The target was a nucleotidyltransferase domain-containing protein from Thermoproteaceae. Its binding site spanned helices, strands and the loops joining them, and the binder was an antibody Fv. Nothing here was measured: every structure and every outcome was computed.

Target sequence: MSYKVPGLEEFPWADYSVEFAILFGSRAGGRLVKGDWDIAVWLSDQDKYADLLTALAKFLNVREELIDLIPLNYRLPCVLIIEIFRHRPVYVRDIERYLDIRFRLQNPCIDFFISRRVLGLGEPPWRL

Starting Fv: VH: QVQLVQSGAEVKKPGASVKVSCKGSGYSFKFYLMHWVRQAPGQRLEWIGEINPFHGYTRYNQKFKGRVTLTVDISASTAYMELSSLRSEDTAVYYCARDDEQDLKLDIWGQGTLVTVSS VL: DVVMTQSPLSLPVTPGEPASISCRSSQSLLEYYGYDFLNWYLQKPGQSPQLLIYGVSNRASGVPDRFSGSGSGTDFTLKISRVEAEDVGVYYCMQASFDPDTFGQGTKVEIK

A model of the two together, with the target as the first chain:
């Protein structure tokens, strides 16, 4: 028996300038709990954010307030980067580009944590 | 057109504060970082800090820590830089610049605001 | 802080001739992200800086193809294949790989 659950893989990501998308947090584990949809995206056009959020809300049949849509960039906190990239993407346009961006985002977080552990320093300065 | 328009020139005395505004138009203000950079006469460009309008998080050059405050007013699509305890060496042209977060580049710059600090 | 060092600081050119500007970082720009976030800006007389090149070699929108960037790690170069009168101004390299972001001293390109 094949389980075909309507999910984010079928969303038209390319129409919103998304290069890759990752579902993370409680819903990524397959748990059906009340909570936000935590979705990280690499947007090639950041002006598409609002349209993307609205379309995702319609697709998932939830209010926009229940979607935590996080545009990925090079200024996000390491704890968030590490959590997001524990999960496989639900959409990838170009696998080589995804791997390059993932590496660039993860690299400071690995080196930073190693350096802090060795040097005995506190949390990174860009934490909220 | 994408554009950043800054407030006008200011003349201040040592010890005063200045607040420079930077209004963005033609793009989704909330989703691009705003940087501040200054240029003293005959000197190189110097990065001051950045603010993310999405969540208000700031990053400051430690050279200015304690004297600079970056803020935004999302509804007005306007960023502000306030520099306190002014000294004569703070005389410079102050620029705002938009960061395309995907490439860490300052792709659009304001026209600059001359701040003159003299006794 | 990462120190960016430009050479030469003054570059008089004849129109139609090539120009080359060197930028060197005190530390490899690959160390933080594994990628060189090295940008080039032009400040024309009386104007704000404008982006020319980002990520070492990518031309910004509207920048003519006579501008090219190259390099990796600590050594970077901006080339202008044929200088035009409109290319005069001060050229700055800037690194965004390390906190704080830092600029080179500038290279003044002028017609001789």
């Amino acid at each position: 028996m094949s389980y075909k659950v309507p999910g984010l893989e079928e969303f038209p990501w390319a129409d919103y300038s998304v290069e890759f998308a990752i579902l993370f947090g409680s819903r990524a584990g397959g748990r059906l709990v009340k909570g936000d949809w935590d979705i990280a995206v690499w947007l090639s056009d950041q002006d598409k954010y609002a349209d993307l959020l609205t379309a995702l809300a319609k697709f998932l049949n939830v209010r926009e307030e229940l979607i935590d849509l996080i545009p990925l960039n090079y200024r996000l906190p390491c704890v968030l980067i590490i959590e997001i990239f524990r999960h496989r993407p639900v959409y990838v346009r170009d696998i080589e580009r995804y791997l390059d961006i993932r590496f660039r985002l993860q690299n400071p977080c690995i080196d930073f944590f190693i350096s802090r552990r060795v040097l005995g320093l506190g949390e990174p300065p860009w934490r909220l | 057109q994408v554009q950043l328009v800054q407030s006008g020139a200011e003349v201040k005395k040592p010890g005063a504060s200045v607040k420079v505004s930077c209004k963005g138009s033609g793009y989704s203000f909330k989703f691009y970082l705003m940087h501040w950079v200054r240029q003293a006469p005959g000197q190189r460009l110097e990065w001051i800090g950045e603010i993310n309008p999405f969540h208000g998080y700031t990053r400051y050059n430690q050279k200015f820590k304690g004297r600079v405050t970056l803020t935004v007013d999302i509804s007005a699509s306007t960023a502000y830089m306030e520099l306190s305890s002014l000294r004569s060496e703070d005389t410079a042209v102050y620029y705002c610049a938009r960061d395309d977060e995907q490439d860490l580049k300052l792709d659009i710059w304001g026209q600059g605001t001359l701040v003159t600090v003299s006794s | 802080d990462v120190v960016m060092t430009q050479s030469p600081l003054s570059l008089p050119v004849t129109p139609g001739e090539p120009a080359s500007i060197s930028c060197r970082s005190s530390q490899s720009l690959l160390e933080y992200y594994g990628y060189d976030f090295l940008n080039w800006y032009l400040q024309k007389p009386g104007q704000s800086p404008q982006l020319l090149i980002y990520g070492v070699s990518n031309r910004a929108s509207g920048v003519p193809d006579r501008f090219s960037g190259s390099g990796s790690g600590t050594d970077f170069t901006l080339k202008i294949s044929r200088v035009e009168a409109e290319d005069v101004g001060v050229y700055y390299c800037m690194q965004a790989s390390f906190d704080p972001d830092t600029f080179g001293q500038g290279t003044k390109v002028e017609i001789k």

Residues were numbered sequentially along each chain, without an antibody numbering scheme. In the starting model, VH faced target Trp42 to Tyr49 and Leu72 to Arg75, while the first binding loop of VL met target Tyr74, Arg75, Arg104, Asn107 and Pro108. Each mutant was made from and compared with the baseline, the best design up to that point.

The VH phenylalanine 31 to isoleucine mutant was predicted to bind about as readily as the baseline. Phe31 had rested against target Tyr49. Isoleucine kept that contact and added packing and a backbone hydrogen bond with target Gln46, while hydrogen bonds elsewhere were both gained and lost. The mutation was not kept.

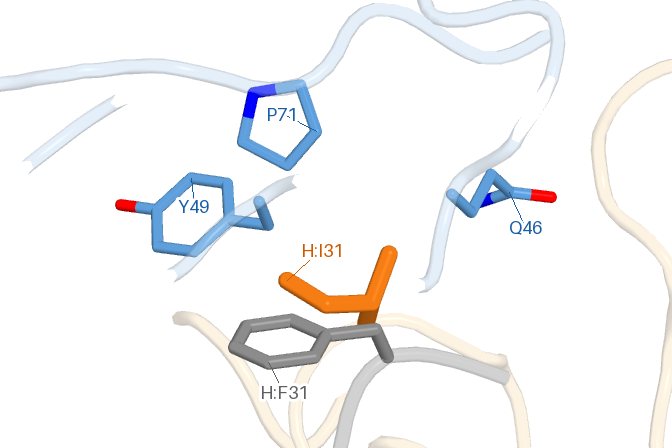
VH phenylalanine 31 to isoleucine beside target Gln46, Tyr49 and Pro71, with the old side chain gray, the new one orange and target residues blue. Here and below, any dashes link polar atoms that lie close in one sampled model; the description keeps to bonds found in a majority of the models.

When VH glutamine 102 to asparagine was introduced, predicted binding improved greatly. In CDR-H3, Gln102 had hydrogen-bonded to target Trp42 and the backbone of Leu43 and Leu72. The shorter amide lay against target Gln46 and Asn73 instead. VL Tyr33 also reached target Arg104, and the VL Ala96 backbone bonded to target Arg75. Shortening the side chain may have let the whole Fv settle more comfortably. This mutant became the baseline.

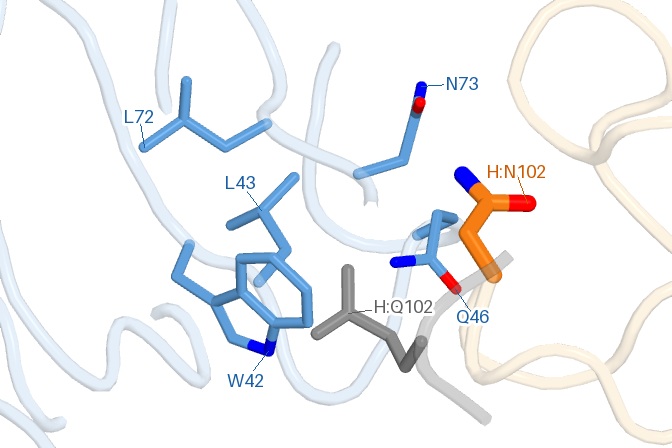
VH glutamine 102 to asparagine among target Trp42, Leu43, Gln46, Leu72 and Asn73.

Within CDR-L1, VL tyrosine 33 to phenylalanine together with tyrosine 35 to serine strongly disfavored modelled binding. Tyr33 had hydrogen-bonded to target Arg75 and the Tyr74 backbone, and both rings had leaned on target Arg104. No reliable pose emerged. The missing hydroxyl at 33, the missing ring at 35, or both could have been responsible, and the pair was dropped.

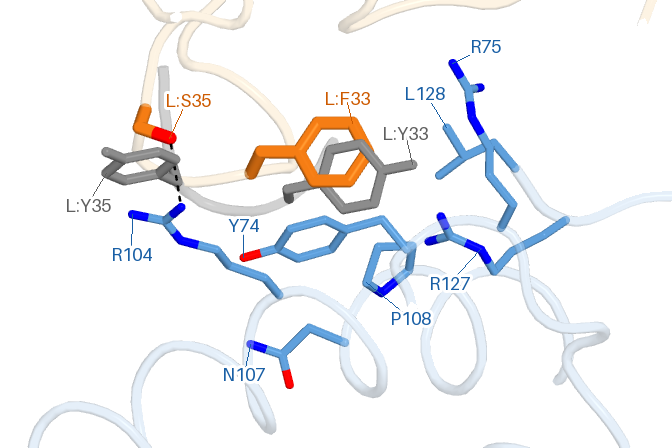
VL tyrosine 33 to phenylalanine and tyrosine 35 to serine near target Tyr74, Arg75, Arg104 and Pro108.

A note on VH aspartate 103 to proline: it sharply weakened predicted affinity. Asp103 had only grazed target Tyr74, so direct contacts did not explain why the mutant could not be placed with confidence. Proline restricts the backbone and may have distorted CDR-H3. Aspartate stayed.

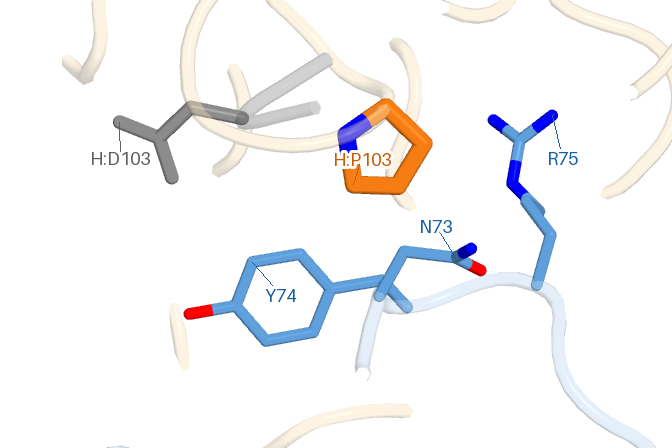
VH aspartate 103 to proline, laid onto the earlier pose, with target Asn73, Tyr74 and Arg75.

The short version for VH phenylalanine 31 to histidine was little change in expected binding. The smaller, more polar ring still met target Tyr49 but left Gln46, and VH Ser28 lost a hydrogen bond to target Asp47. The position seemed tolerant, and the baseline stood.

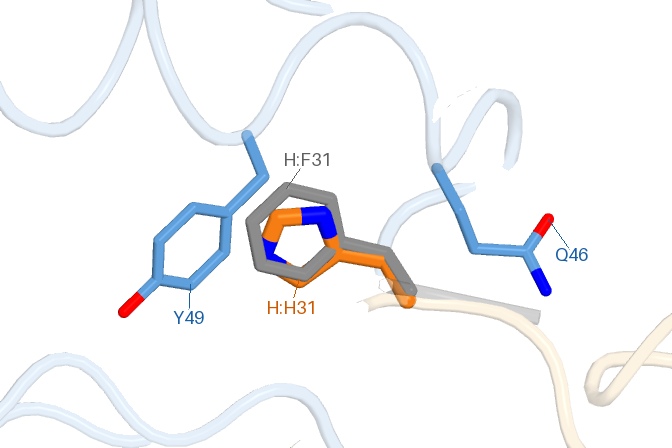
VH phenylalanine 31 to histidine beside target Gln46 and Tyr49.

The VL glycine 34 to leucine mutant was predicted to associate with the target about as well as the baseline did. Glycine had scarcely reached target Phe103 and Asn107, whereas leucine packed against both. There was apparently room for a side chain but little reward for it, so glycine remained.

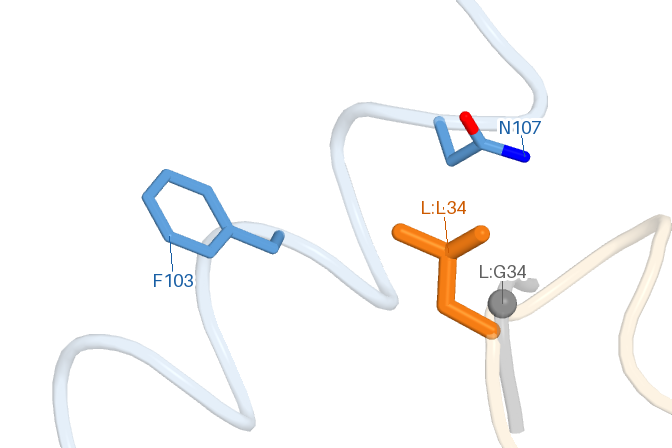
VL glycine 34 to leucine beside target Phe103 and Asn107.

With VH tyrosine 32 to leucine and VL alanine 96 to tyrosine introduced together, computed binding weakened severely. VH Tyr32 had covered target Gln46 and Asp47 and hydrogen-bonded to the latter, while the VL Ala96 backbone had held target Arg75. The mutant gave no trustworthy pose and was discarded. Loss of the VH ring and crowding near Arg75 were both plausible causes.

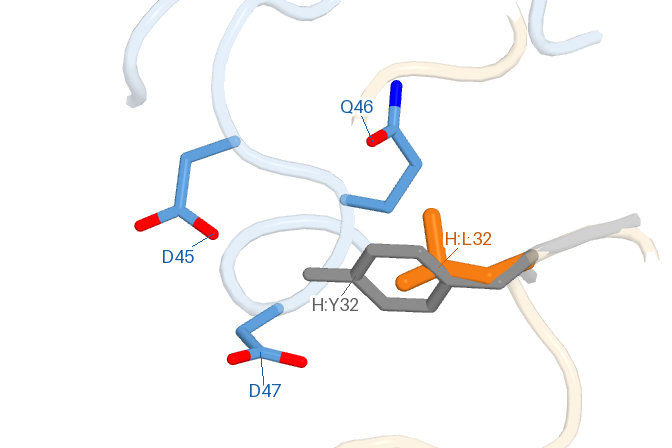
VH tyrosine 32 to leucine, laid onto the earlier pose, with target Asp45, Gln46 and Asp47.

VL glutamate 31 to asparagine, in CDR-L1, heavily disfavored predicted binding. Glu31 had bonded to target Asn107 through its backbone, which asparagine could also do in principle, so the contacts did not explain why the pose became uncertain. The acid may have supported the loop's shape or complemented nearby target Arg104. Glutamate was retained.

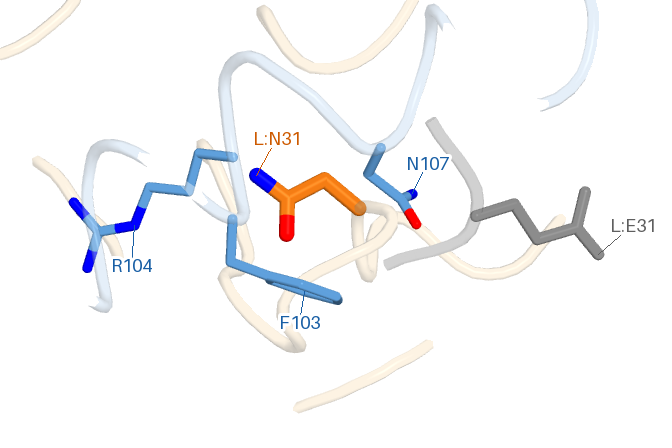
VL glutamate 31 to asparagine, laid onto the earlier pose, with target Phe103, Arg104 and Asn107.

As for VH tyrosine 32 to phenylalanine with VL glycine 34 to tyrosine, the pair weakened predicted affinity. VH Phe32 kept the packing against target Gln46 and Asp47 but had no hydroxyl to bond to Asp47. VL Tyr34 reached target Phe103, and its neighbor Tyr33 lost its hydrogen bond to target Arg75. Either polar loss might have mattered, and neither mutation was kept.

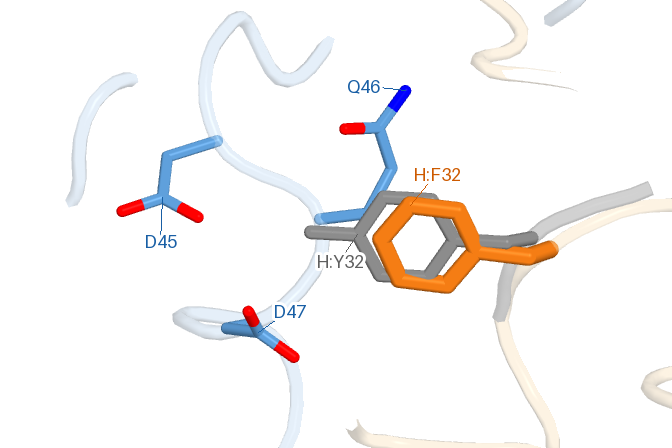
VH tyrosine 32 to phenylalanine beside target Asp45, Gln46 and Asp47.

In brief, VL tyrosine 35 to arginine meant far worse expected binding. Tyr35 had lain against target Arg104, and the mutant had no dependable pose. An aromatic face suits an arginine partner, whereas another positive charge would probably repel it. The baseline was unchanged.

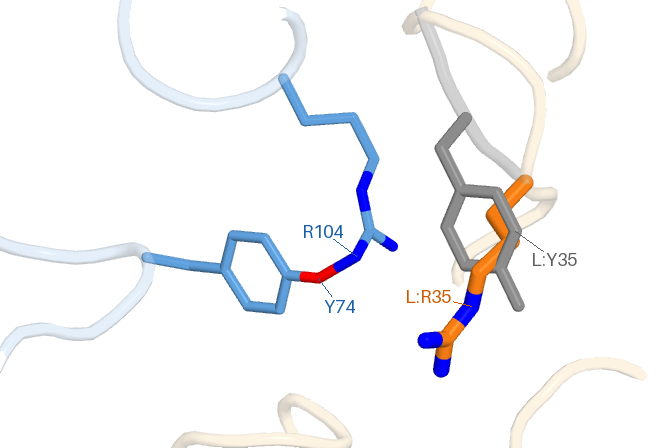
VL tyrosine 35 to arginine near target Tyr74 and Arg104.

The mutant combining VH phenylalanine 31 to histidine and VH glutamate 101 to glycine was predicted to bind more readily than the baseline. Glu101 had only brushed target Ser44 and Gln46, but Gly101 formed a backbone-to-backbone hydrogen bond with target Tyr74. His31 stayed on target Tyr49. Hydrogen bonds were lost from VH Ser28 and Tyr32 to target Asp47, and from VL Ala96 to target Arg75. Since His31 alone had been neutral, the gain probably came from glycine's flexibility, alone or in concert with histidine. Both mutations entered the baseline.

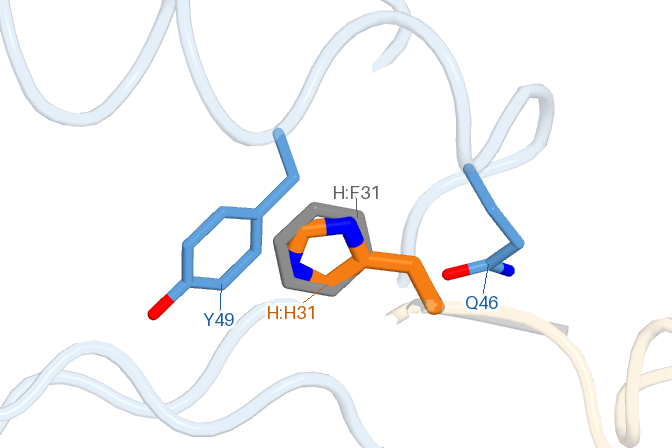
VH phenylalanine 31 to histidine in the double mutant, with target Gln46 and Tyr49.

When VH leucine 33 to aspartate and VL phenylalanine 98 to glycine were introduced, modelled binding weakened. Leu33 had packed against target Arg75, and aspartate barely reached it, forming no salt bridge despite the opposite charge. VL position 98 had no consistent target contact before or after, though its ring may have braced the loops. VH His55 gained contact with target Leu76, while VL Tyr32 left target Pro108. The two mutations' effects could not be separated, and both were dropped.

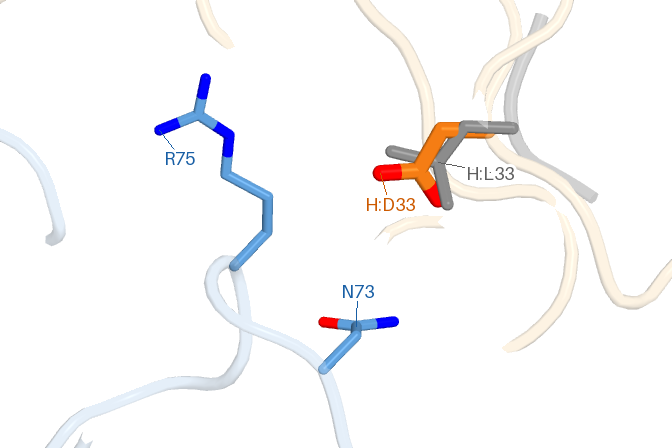
VH leucine 33 to aspartate near target Asn73 and Arg75.

VH aspartate 100 to phenylalanine, paired with VL glycine 34 to glutamate, disfavored computed binding. Both original residues had made only glancing contact. Phe100 pressed against target Leu43, Gln46 and Pro71 and made a backbone hydrogen bond to Asn73, while Glu34 hardly met target Arg104. The pose shifted, giving VH His31 and Tyr32 new contacts but drawing VH Ser28 and Tyr32 off target Asp47. That displacement may have cost more than the new packing returned. The baseline held.

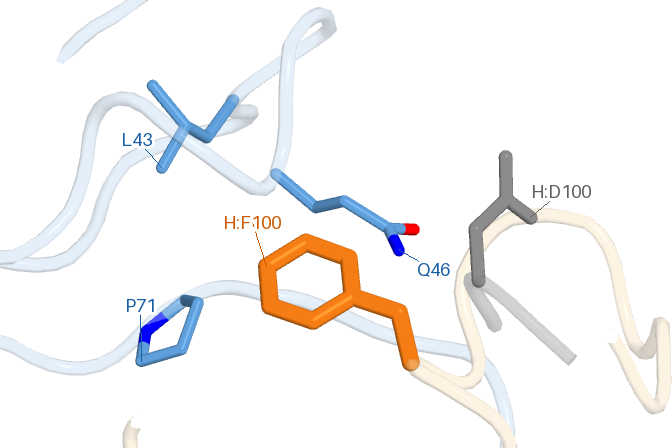
VH aspartate 100 to phenylalanine among target Leu43, Gln46 and Pro71.

A note on VH asparagine 52 to aspartate: it improved predicted affinity. In CDR-H2, Asn52 had merely skimmed target Asn73, whereas aspartate hydrogen-bonded to it. VH His55 gained packing and a hydrogen bond to the backbone of target Pro71, and VH Tyr32 recovered its bond to target Asp47. The carboxylate likely offered a better acceptor without adding bulk. This mutation was carried forward.

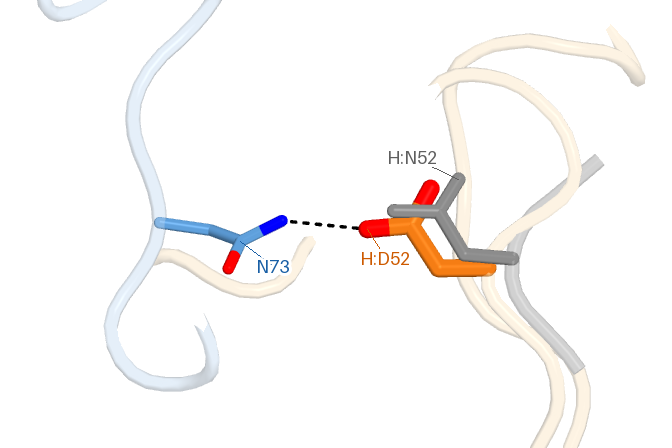
VH asparagine 52 to aspartate beside target Asn73.

The short version for VL tyrosine 32 to glutamine with VL tyrosine 33 to aspartate was much worse predicted binding. Gln32 kept the backbone bond to target Asn107 but lost the packing against Pro108. Asp33 formed a salt bridge with target Arg104 and a backbone bond to Asn107, yet gave up tyrosine's hold on target Tyr74 and Arg75. The new charge pair apparently could not replace the rings, and the mutant was set aside.

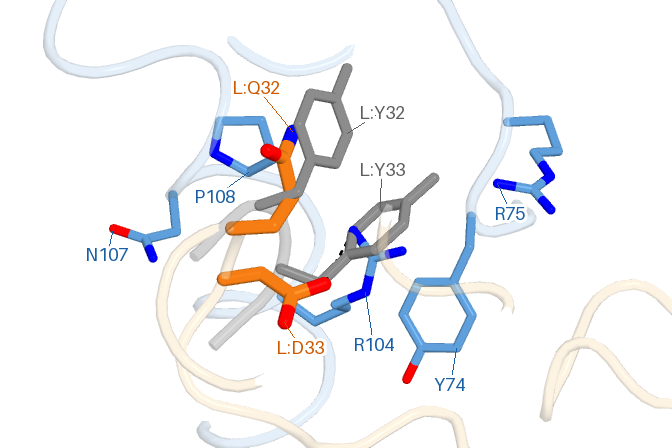
VL tyrosine 32 to glutamine and tyrosine 33 to aspartate near target Tyr74, Arg75, Arg104, Asn107 and Pro108.

The best design carried four mutations, all in VH: phenylalanine 31 to histidine, asparagine 52 to aspartate, glutamate 101 to glycine and glutamine 102 to asparagine. It was predicted to bind far better than the start, and its interface was modelled with confidence. In that model, VH Asn102 rested on target Trp42 and hydrogen-bonded to Gln46 and the Leu43 backbone.

Final Fv: VH: QVQLVQSGAEVKKPGASVKVSCKGSGYSFKHYLMHWVRQAPGQRLEWIGEIDPFHGYTRYNQKFKGRVTLTVDISASTAYMELSSLRSEDTAVYYCARDDGNDLKLDIWGQGTLVTVSS VL: DVVMTQSPLSLPVTPGEPASISCRSSQSLLEYYGYDFLNWYLQKPGQSPQLLIYGVSNRASGVPDRFSGSGSGTDFTLKISRVEAEDVGVYYCMQASFDPDTFGQGTKVEIK

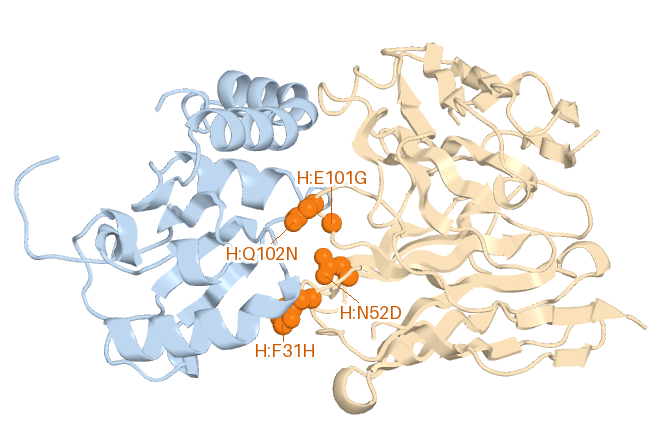
The whole final complex, with the target pale blue, the binder pale orange and side chains that differ from the start as orange spheres.

Overall, the predictions favored a binder centered on the target loop from Asn73 to Arg75. They preferred compact residues around it: an acceptor, aspartate, at VH 52, a short amide at VH 102, and probably glycine at VH 101. In the final model, VH Glu50 and VL Asp101 formed salt bridges with target Arg75, while VH Leu104 and VL Phe37 covered target Tyr74, although those four positions were never varied. Tyrosines were favored at VL 32, 33 and 35, across target Tyr74, Arg104 and Pro108, and at VH 32, against target Asp47, with only VL 35 tested alone. VH 31 accepted several side chains that reached target Tyr49, and VL 34 tolerated leucine. The predictions argued against proline at VH 103, asparagine at VL 31 and arginine at VL 35 and, less directly, against bulk at VH 100 or VL 96 and trading established packing for an acidic side chain.